Variants of a minibinder against a SET domain methyltransferase

The target was a SET domain-containing protein-lysine N-methyltransferase from Alphaproteobacteria.

Target sequence: MLTVTTYIAPSSIEGVGVFAAEAIAKGQVISRFDPGFDRLIARDAYENAPPHLKALLDRYAFPHPDNRDLIVYEVDNSRFMNHSSSPNTDFSDFAVGVALRDIAAGDELTCDYNSFFAQYELLPPELELAARIG

Starting binder sequence: QSEEERRFLRELIARVTAEAARRFAAASLPPRPARPGRIPGLDLSDQFDVMDRYEAYVRRRRQ

Predicted complex (target, then binder):
Amino acid sequence: MLTVTTYIAPSSIEGVGVFAAEAIAKGQVISRFDPGFDRLIARDAYENAPPHLKALLDRYAFPHPDNRDLIVYEVDNSRFMNHSSSPNTDFSDFAVGVALRDIAAGDELTCDYNSFFAQYELLPPELELAARIG
Amino acid sequence: QSEEERRFLRELIARVTAEAARRFAAASLPPRPARPGRIPGLDLSDQFDVMDRYEAYVRRRRQ
């Protein structure tokens, strides 16, 4: 879950994005997995879900990085966060997101999804290079 | 993991990603935002498809 005030709006990157409602300081925690609200769902429960719920989870959930039998579904605005190869947040630990620099109110929050692919150390080098440069 | 396994995974991800791009265009839905822990451009079902096919390939090679 996000630990800062945000809003969703059209993004210049892709579709809908997450935007800072207030200035965020470098090093500030901006997201924390909250077991009271964020959902760890069994993969079997997802596979057997009604079609409309499966479609929702297909769009917004992601596989648990350390447990193949689980999916992660974040219940708040964080599920809309876009990728950038030059992100302003660090999610190297999926459970704790941190601001990489000062973020102005109205700036889009972005993360580098390649930082979560440690279990997939096989991502193409061009993706890793683009993530570092862009 | 061997170089053959790495090449197989890259090619698999590329194929599934291209198929997903066609489905998203046909469905008239906005592109999905990237999420932490996701393979770029893939929804959850596509990510499991990649994971399952990769593991089956690796299992066959290591037997």

Every structure and binding outcome here came from computer prediction, and none was measured at the bench.

We began with Leu44→Asn, and predicted affinity for the target worsened. This change put a polar amide in place of a hydrophobic side chain in the binder's second helix. Neither the starting design nor the mutant could be placed reliably on the target, so there were no contacts to explain the difference. The starting design remained the incumbent, the best design so far and the basis for the next mutant.

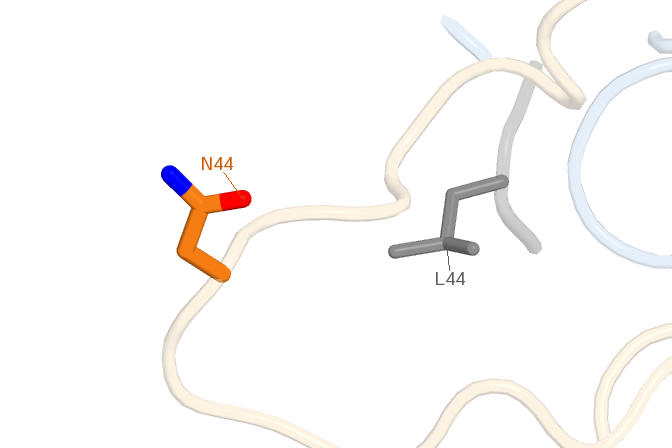
Leu44→Asn, with the old binder overlaid on the new pose, the old side chain gray and the new one orange; target residues, blue in close-ups, are too distant to appear. The close-ups each come from a single predicted structure, whose polar contacts are dashed; the text goes by what most predictions agree on, which may be fewer bonds.

Against the incumbent, Gln47→Gly likely lost on predicted binding. Glycine removed a side chain from the second helix, and its flexibility tends to make helices less stable. That may have mattered, but with both poses uncertain, no target contact could be held responsible. The change was dropped.

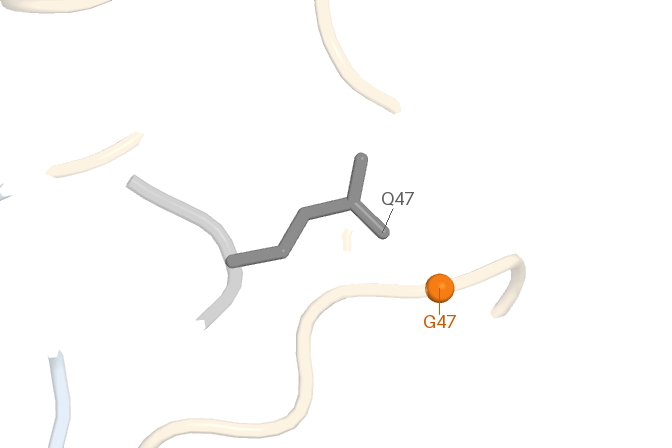
Gln47→Gly, with the old binder overlaid on the new pose and no target residue near enough to draw.

Relative to the incumbent, Arg32→His was predicted to bind better. The binder now took up a well-defined position, with His32, in its loop, resting against the target's Asp58. Histidine is shorter than arginine and mostly uncharged, so perhaps this spot preferred a compact, neutral side chain, although there was no dependable view of the arginine for comparison. This mutant became the incumbent.

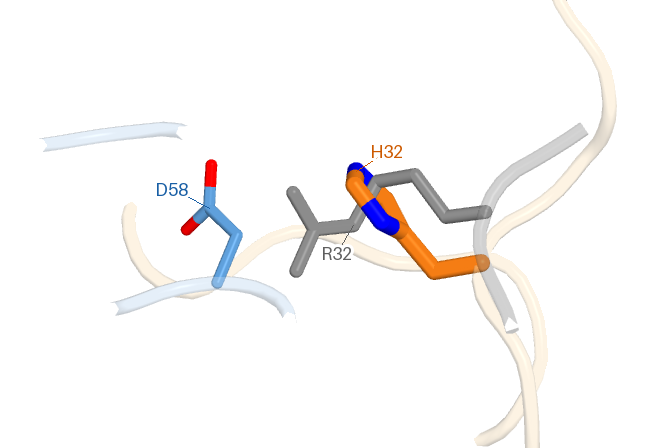
Arg32→His beside target Asp58, with the old binder overlaid on the new pose.

Predicted affinity for the Leu44→Ile mutant stayed about the same. The leucine had nestled among the target's Tyr46, Leu57, Asp58, Pro63 and Ile71, with a backbone hydrogen bond to Asp58. Isoleucine kept that bond and much of the packing, giving up target Leu57 and Pro63 while reaching Ala61. One hydrophobic shape apparently served about as well as the other, and the incumbent kept its leucine.

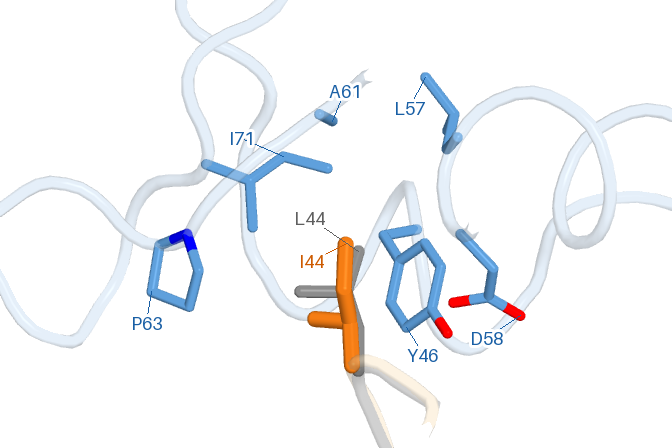
Leu44→Ile among target Tyr46, Leu57, Asp58, Ala61, Pro63 and Ile71.

With Phe48→His in this binder, modelled binding went down sharply. Phe48, in the second helix, had lain against the target's Arg43 and Ile71, and the mutant could no longer be docked with any certainty. A smaller, more polar ring was probably a poor partner for the isoleucine and the hydrocarbon stretch of the arginine. Phenylalanine stayed.

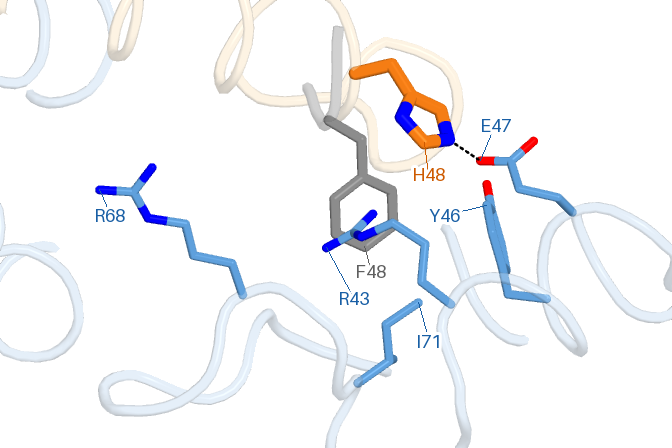
Phe48→His with target Arg43, Tyr46, Glu47, Arg68 and Ile71.

Next came Arg35→Tyr, and computed affinity worsened. From the binder's loop, Arg35 had hydrogen-bonded to the backbone of target Arg59 and Arg79 while leaning on Arg59. With tyrosine, the pose became uncertain. Arginine can donate hydrogen bonds in several directions from the end of a flexible chain, which a rigid phenol presumably could not imitate. The incumbent stood.

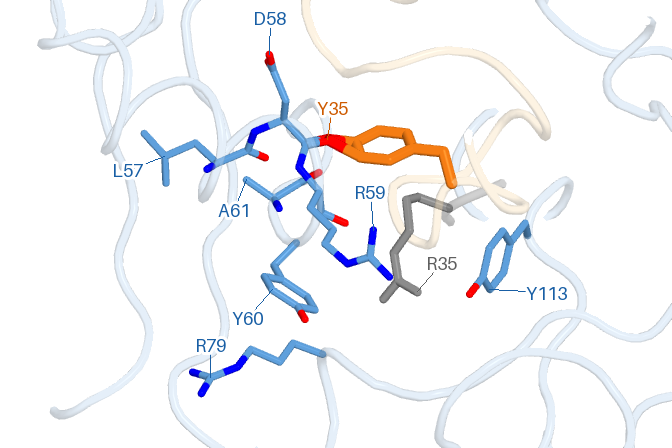
Arg35→Tyr near target residues including Arg59, Tyr60, Arg79 and Tyr113.

Met51→Leu was predicted to lose to the incumbent on binding. Met51, in the second helix, had only grazed the target's Tyr120, yet the leucine mutant had no trustworthy placement. So faint a contact did not explain the result. Methionine's unbranched, pliable chain may simply have been easier to accommodate, and it was retained.

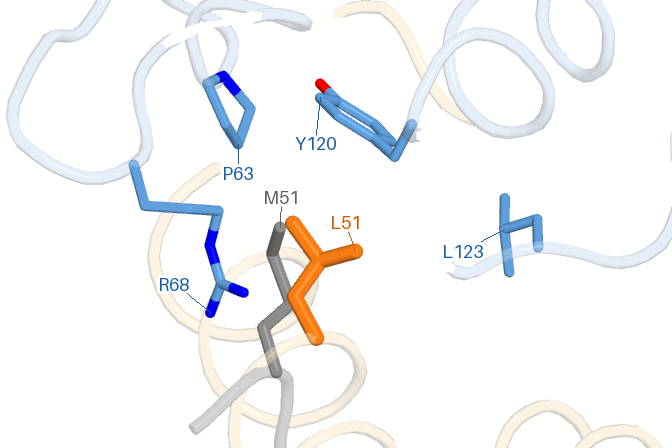
Met51→Leu with target Pro63, Arg68, Tyr120 and Leu123.

Compared with the incumbent, Asp43→Thr probably bound better, according to the prediction. The binder's Asp43, at the end of the loop, had pressed against the target's Asp58, bringing negative charges close together. Threonine preserved the contact with a neutral side chain of similar size, so relief of that repulsion was the likeliest reason. Thr43 was carried forward alongside His32.

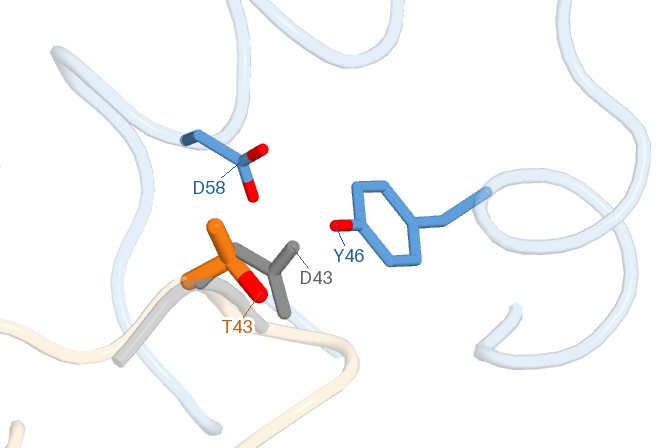
Asp43→Thr beside target Tyr46 and Asp58.

Predicted affinity for Leu44→Asn, made on this newer incumbent, went up. Asparagine retained leucine's contacts with target Tyr46 and Ile71 and the backbone hydrogen bond to Asp58. It let go of target Pro63, but its amide formed hydrogen bonds to Asp58 and to the backbone of Leu57, which plausibly repaid the lost packing. Elsewhere, binder Pro33 met target Arg59 and binder Arg35 engaged target Tyr60, while binder Arg6 lost its salt bridge to target Glu126 and binder Ile39 left target Phe117.

The same change had fared worse in the starting design. Hydrogen bonds demand precise geometry, so the asparagine may have paid off only once His32 and Thr43 were present and the binder was seated. Asn44 joined the incumbent.

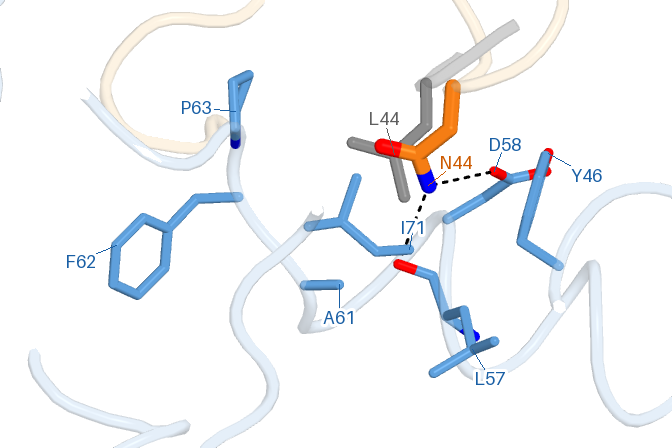
Leu44→Asn among target residues including Tyr46, Leu57, Asp58, Pro63 and Ile71.

When Gln47→Leu was made, the predicted effect was a large reduction in target engagement. The glutamine had merely brushed target Pro63 and Leu127. Leucine settled against Pro63, and the binder shifted. Some contacts appeared, including binder Ile13 with target Pro124, but binder Arg10 lost its salt bridge to target Glu126, and binder His32 and Pro33 came away from target Asp58 and Arg59. A closer local fit seemed to have come at the expense of the wider interface, and the change was discarded.

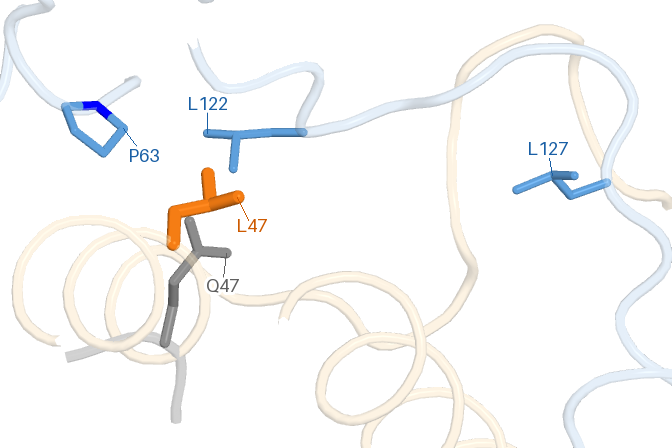
Gln47→Leu with target Pro63, Leu122 and Leu127.

Putting Gly37→Met into the binder sent expected binding steeply down. This loop glycine had skimmed the target's Pro63, Phe117, Tyr120 and Ala131, and the mutant found no reliable seat. There may have been too little room for a long side chain, or the loop may have needed a backbone turn that glycine makes easily. Glycine was kept.

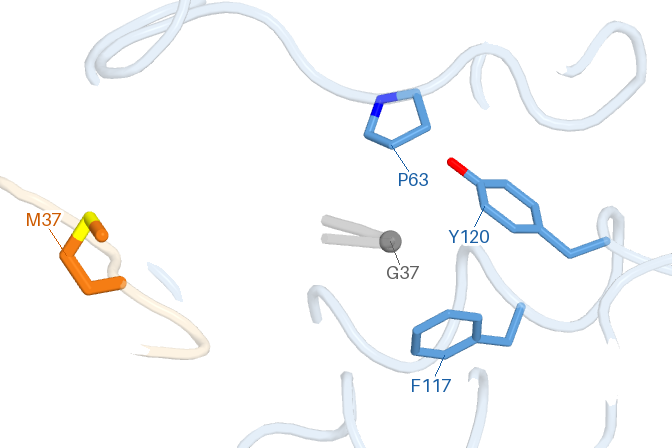
Gly37→Met, with the mutant overlaid on the earlier pose, near target Pro63, Phe117 and Tyr120.

We then came to Arg35→Phe, for which predicted affinity worsened. The ring lay against target Arg59, Tyr60, Ala61, Phe62 and Arg79, but could not make arginine's hydrogen bonds to the backbone of Arg59, Tyr60 and Arg79. The second helix picked up contacts, while the salt bridge from binder Arg10 to target Glu126 disappeared. Together with the tyrosine mutant, this suggested that hydrogen bonding mattered more here than aromatic surface. Arg35 stayed.

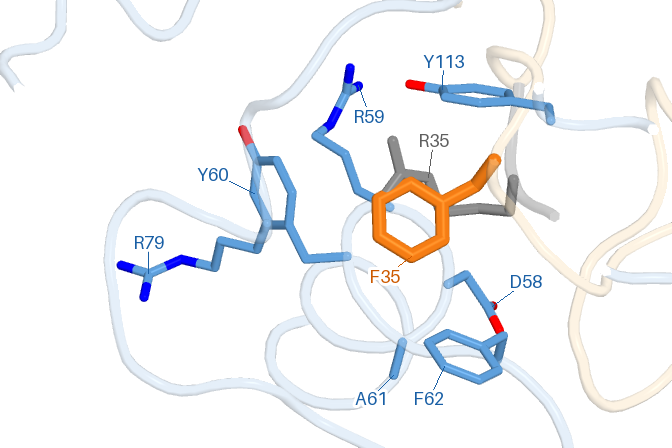
Arg35→Phe among target residues including Arg59, Tyr60, Ala61, Phe62 and Arg79.

Against the incumbent, Asn44→Val likely lost on modelled binding. Valine still touched target Tyr46, Asp58 and Ile71 and kept the backbone hydrogen bond to Asp58, but the amide's bonds to Asp58 and the Leu57 backbone were gone. Like leucine and isoleucine, it offered a purely hydrophobic side chain to a site that, in the seated binder, seemed to reward a polar one. Asparagine remained.

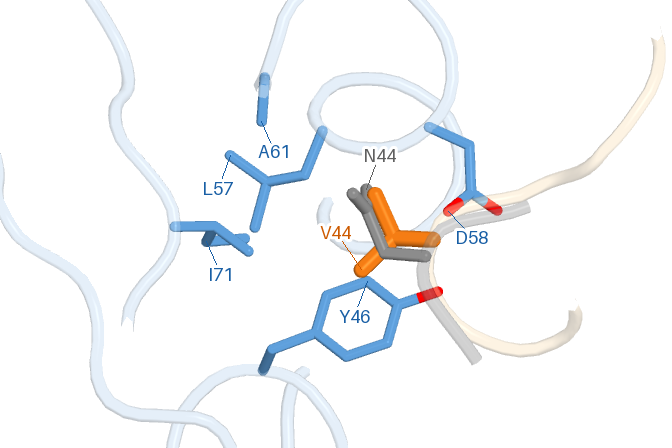
Asn44→Val with target Tyr46, Leu57, Asp58, Ala61 and Ile71.

Relative to the incumbent, Arg38→Tyr was expected to bind far worse. Arg38 had reached from the loop to hydrogen-bond with the backbone of target Asp58 and Ala61, lying along Asp58 and Pro63. The mutant's position on the target was unresolved. Tyrosine probably could not reproduce those bonds, and it also removed a positive charge near the acidic Asp58. The change was not kept.

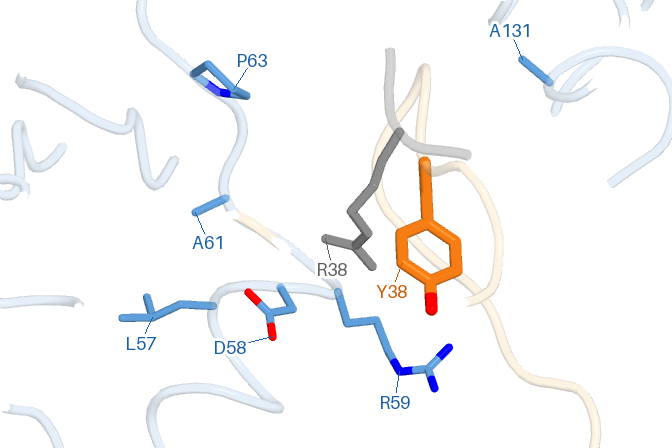
Arg38→Tyr near target residues including Asp58, Ala61 and Pro63.

Computed affinity for the Gln47→Arg mutant went down. Where glutamine had made only glancing contact, arginine leaned on target Pro63 and hydrogen-bonded to the backbone of Asp58. As with leucine, however, the binder moved, separating its Arg10, His32 and Pro33 from target Glu126, Asp58 and Arg59, respectively. The new contacts apparently did not make up for those losses, and Gln47 stayed.

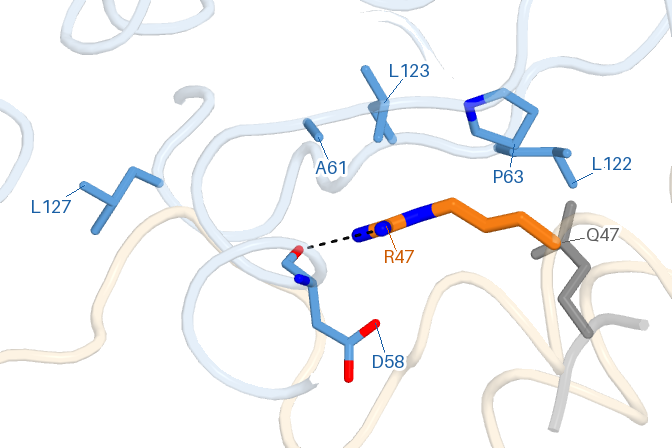
Gln47→Arg near target residues including Asp58, Ala61, Pro63 and Leu127.

The predicted effect of Arg6→Tyr was reduced target engagement. Both side chains, projecting from the first helix, rested against target Glu126. Elsewhere, the gains included a salt bridge from binder Asp52 to target Arg68, while binder Arg35 lost its hydrogen bond to the backbone of target Tyr60. Removing a positive charge beside the glutamate may have hurt, but the contacts gave no clear answer. The incumbent was unchanged.

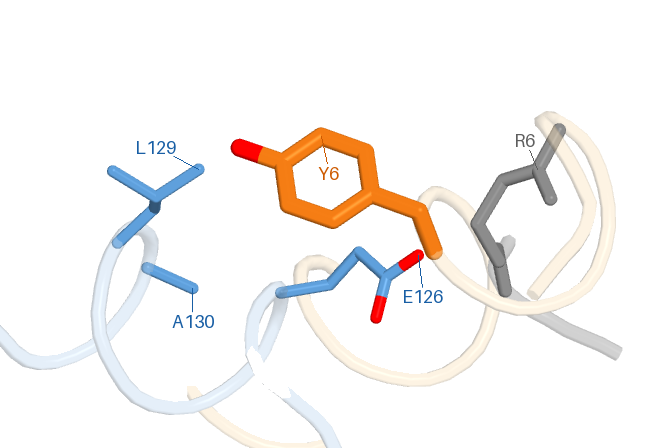
Arg6→Tyr beside target Glu126, Leu129 and Ala130.

With Ser45→Phe, predicted binding fell a long way. Near the start of the second helix, the serine had hydrogen-bonded to target Tyr46 and Glu47, with a backbone bond to Tyr46 as well. Phenylalanine exchanged these for packing against target Arg43, Tyr46, Asp69 and Ile71. The helix gained salt bridges, but the binder's Ala34, Arg35 and Arg38 each lost an interaction. A small hydroxyl probably suited this close, polar approach much better than a bulky ring, and serine was retained.

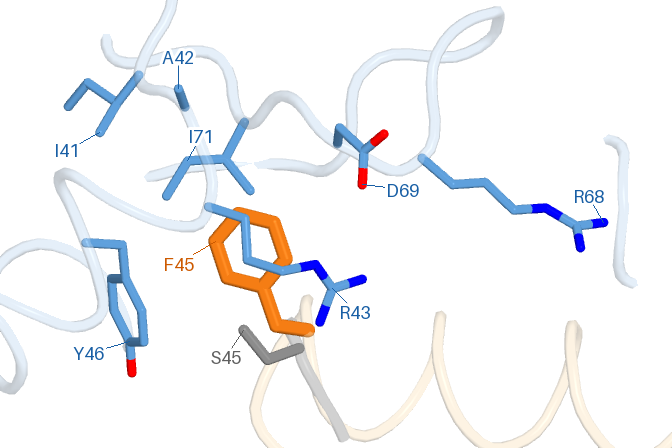
Ser45→Phe, with the old binder overlaid on the new pose, near target residues including Arg43, Tyr46, Asp69 and Ile71.

Next was His32→Leu, and modelled affinity improved. Histidine had touched target Asp58, whereas leucine lay against both Asp58 and Arg59. The neighbouring binder Pro31 gained a backbone hydrogen bond to Arg59, although binder Ala34 parted from target Ile133. Leucine may have fitted the hydrocarbon portions of these charged side chains and helped the loop lie closer, where the original arginine would have brought a like charge toward Arg59. Leu32 was carried forward.

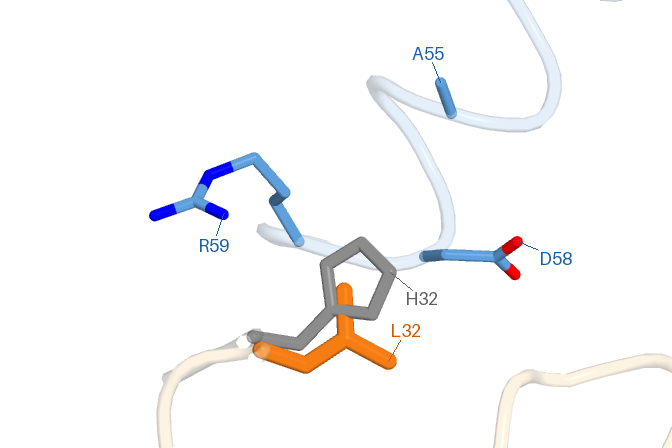
His32→Leu beside target Ala55, Asp58 and Arg59.

Against that incumbent, Arg61→Tyr was predicted to lose heavily on binding. Neither side chain, near the end of the second helix, made lasting contact with the target. Nevertheless the pose moved: the loop gained contacts with target Arg59 and Glu14, while binder Arg6 and Leu9 left target Glu126, and Leu9 also left Pro124. The effect was presumably indirect, and the contacts did not reveal its cause. Arginine stayed.

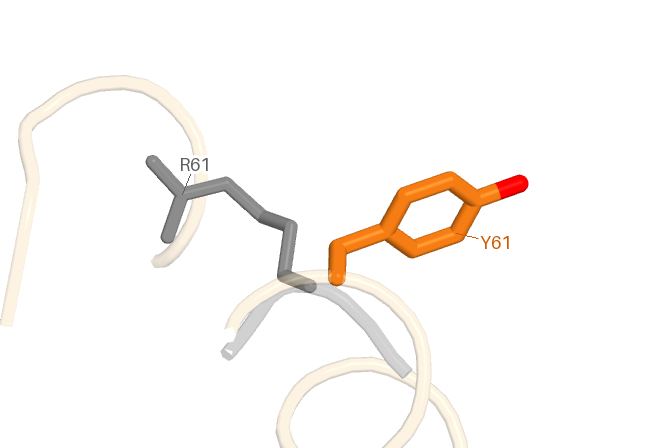
Arg61→Tyr, with the old binder overlaid on the new pose and no target residue near enough to draw.

The best design overall therefore carried Arg32→Leu + Asp43→Thr + Leu44→Asn. It was predicted to bind far better than the starting design, and its interface was modelled with confidence.

Final binder sequence: QSEEERRFLRELIARVTAEAARRFAAASLPPLPARPGRIPGLTNSDQFDVMDRYEAYVRRRRQ

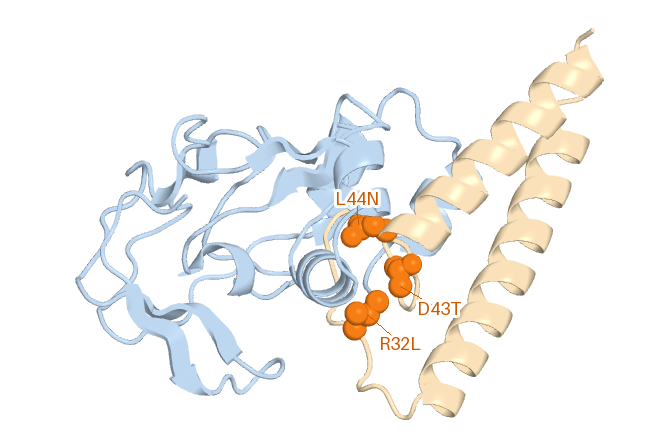
The whole final complex, with the target pale blue, the binder pale orange and the side chains that differ from the start as orange spheres.

So what did this target want from a binder? The predictions favored a loop fitted closely around the target's Asp58 and Arg59. On the binder, that meant a hydrophobic leucine at 32, a neutral threonine at 43, glycine at 37, and arginines at 35 and 38 to hydrogen-bond with the target's backbone. In the second helix, they favored small hydrogen-bonding side chains, Asn44 facing target Leu57 and Asp58 and Ser45 facing target Tyr46 and Glu47. They also preferred Phe48 against target Arg43, Tyr46 and Ile71, and a flexible methionine at 51.

Around that centre, the final model had binder Leu9 and Ile13 covering target Pro124, Leu127 and Ala130, with binder Arg6 beside target Glu126. Salt bridges joined binder Arg10, Asp52 and Glu55 to target Glu126, Arg43 and Arg68, respectively, though of these supporting positions only Arg6 was varied.

The predictions argued against a negative charge at binder position 43, aromatic rings in place of the arginines tested or of Ser45, a polar ring at 48, and bulk at 37. They also preferred Gln47 to every replacement tried, and repeatedly disfavored added local contact when it came with the loss of hydrogen bonds or salt bridges already in place.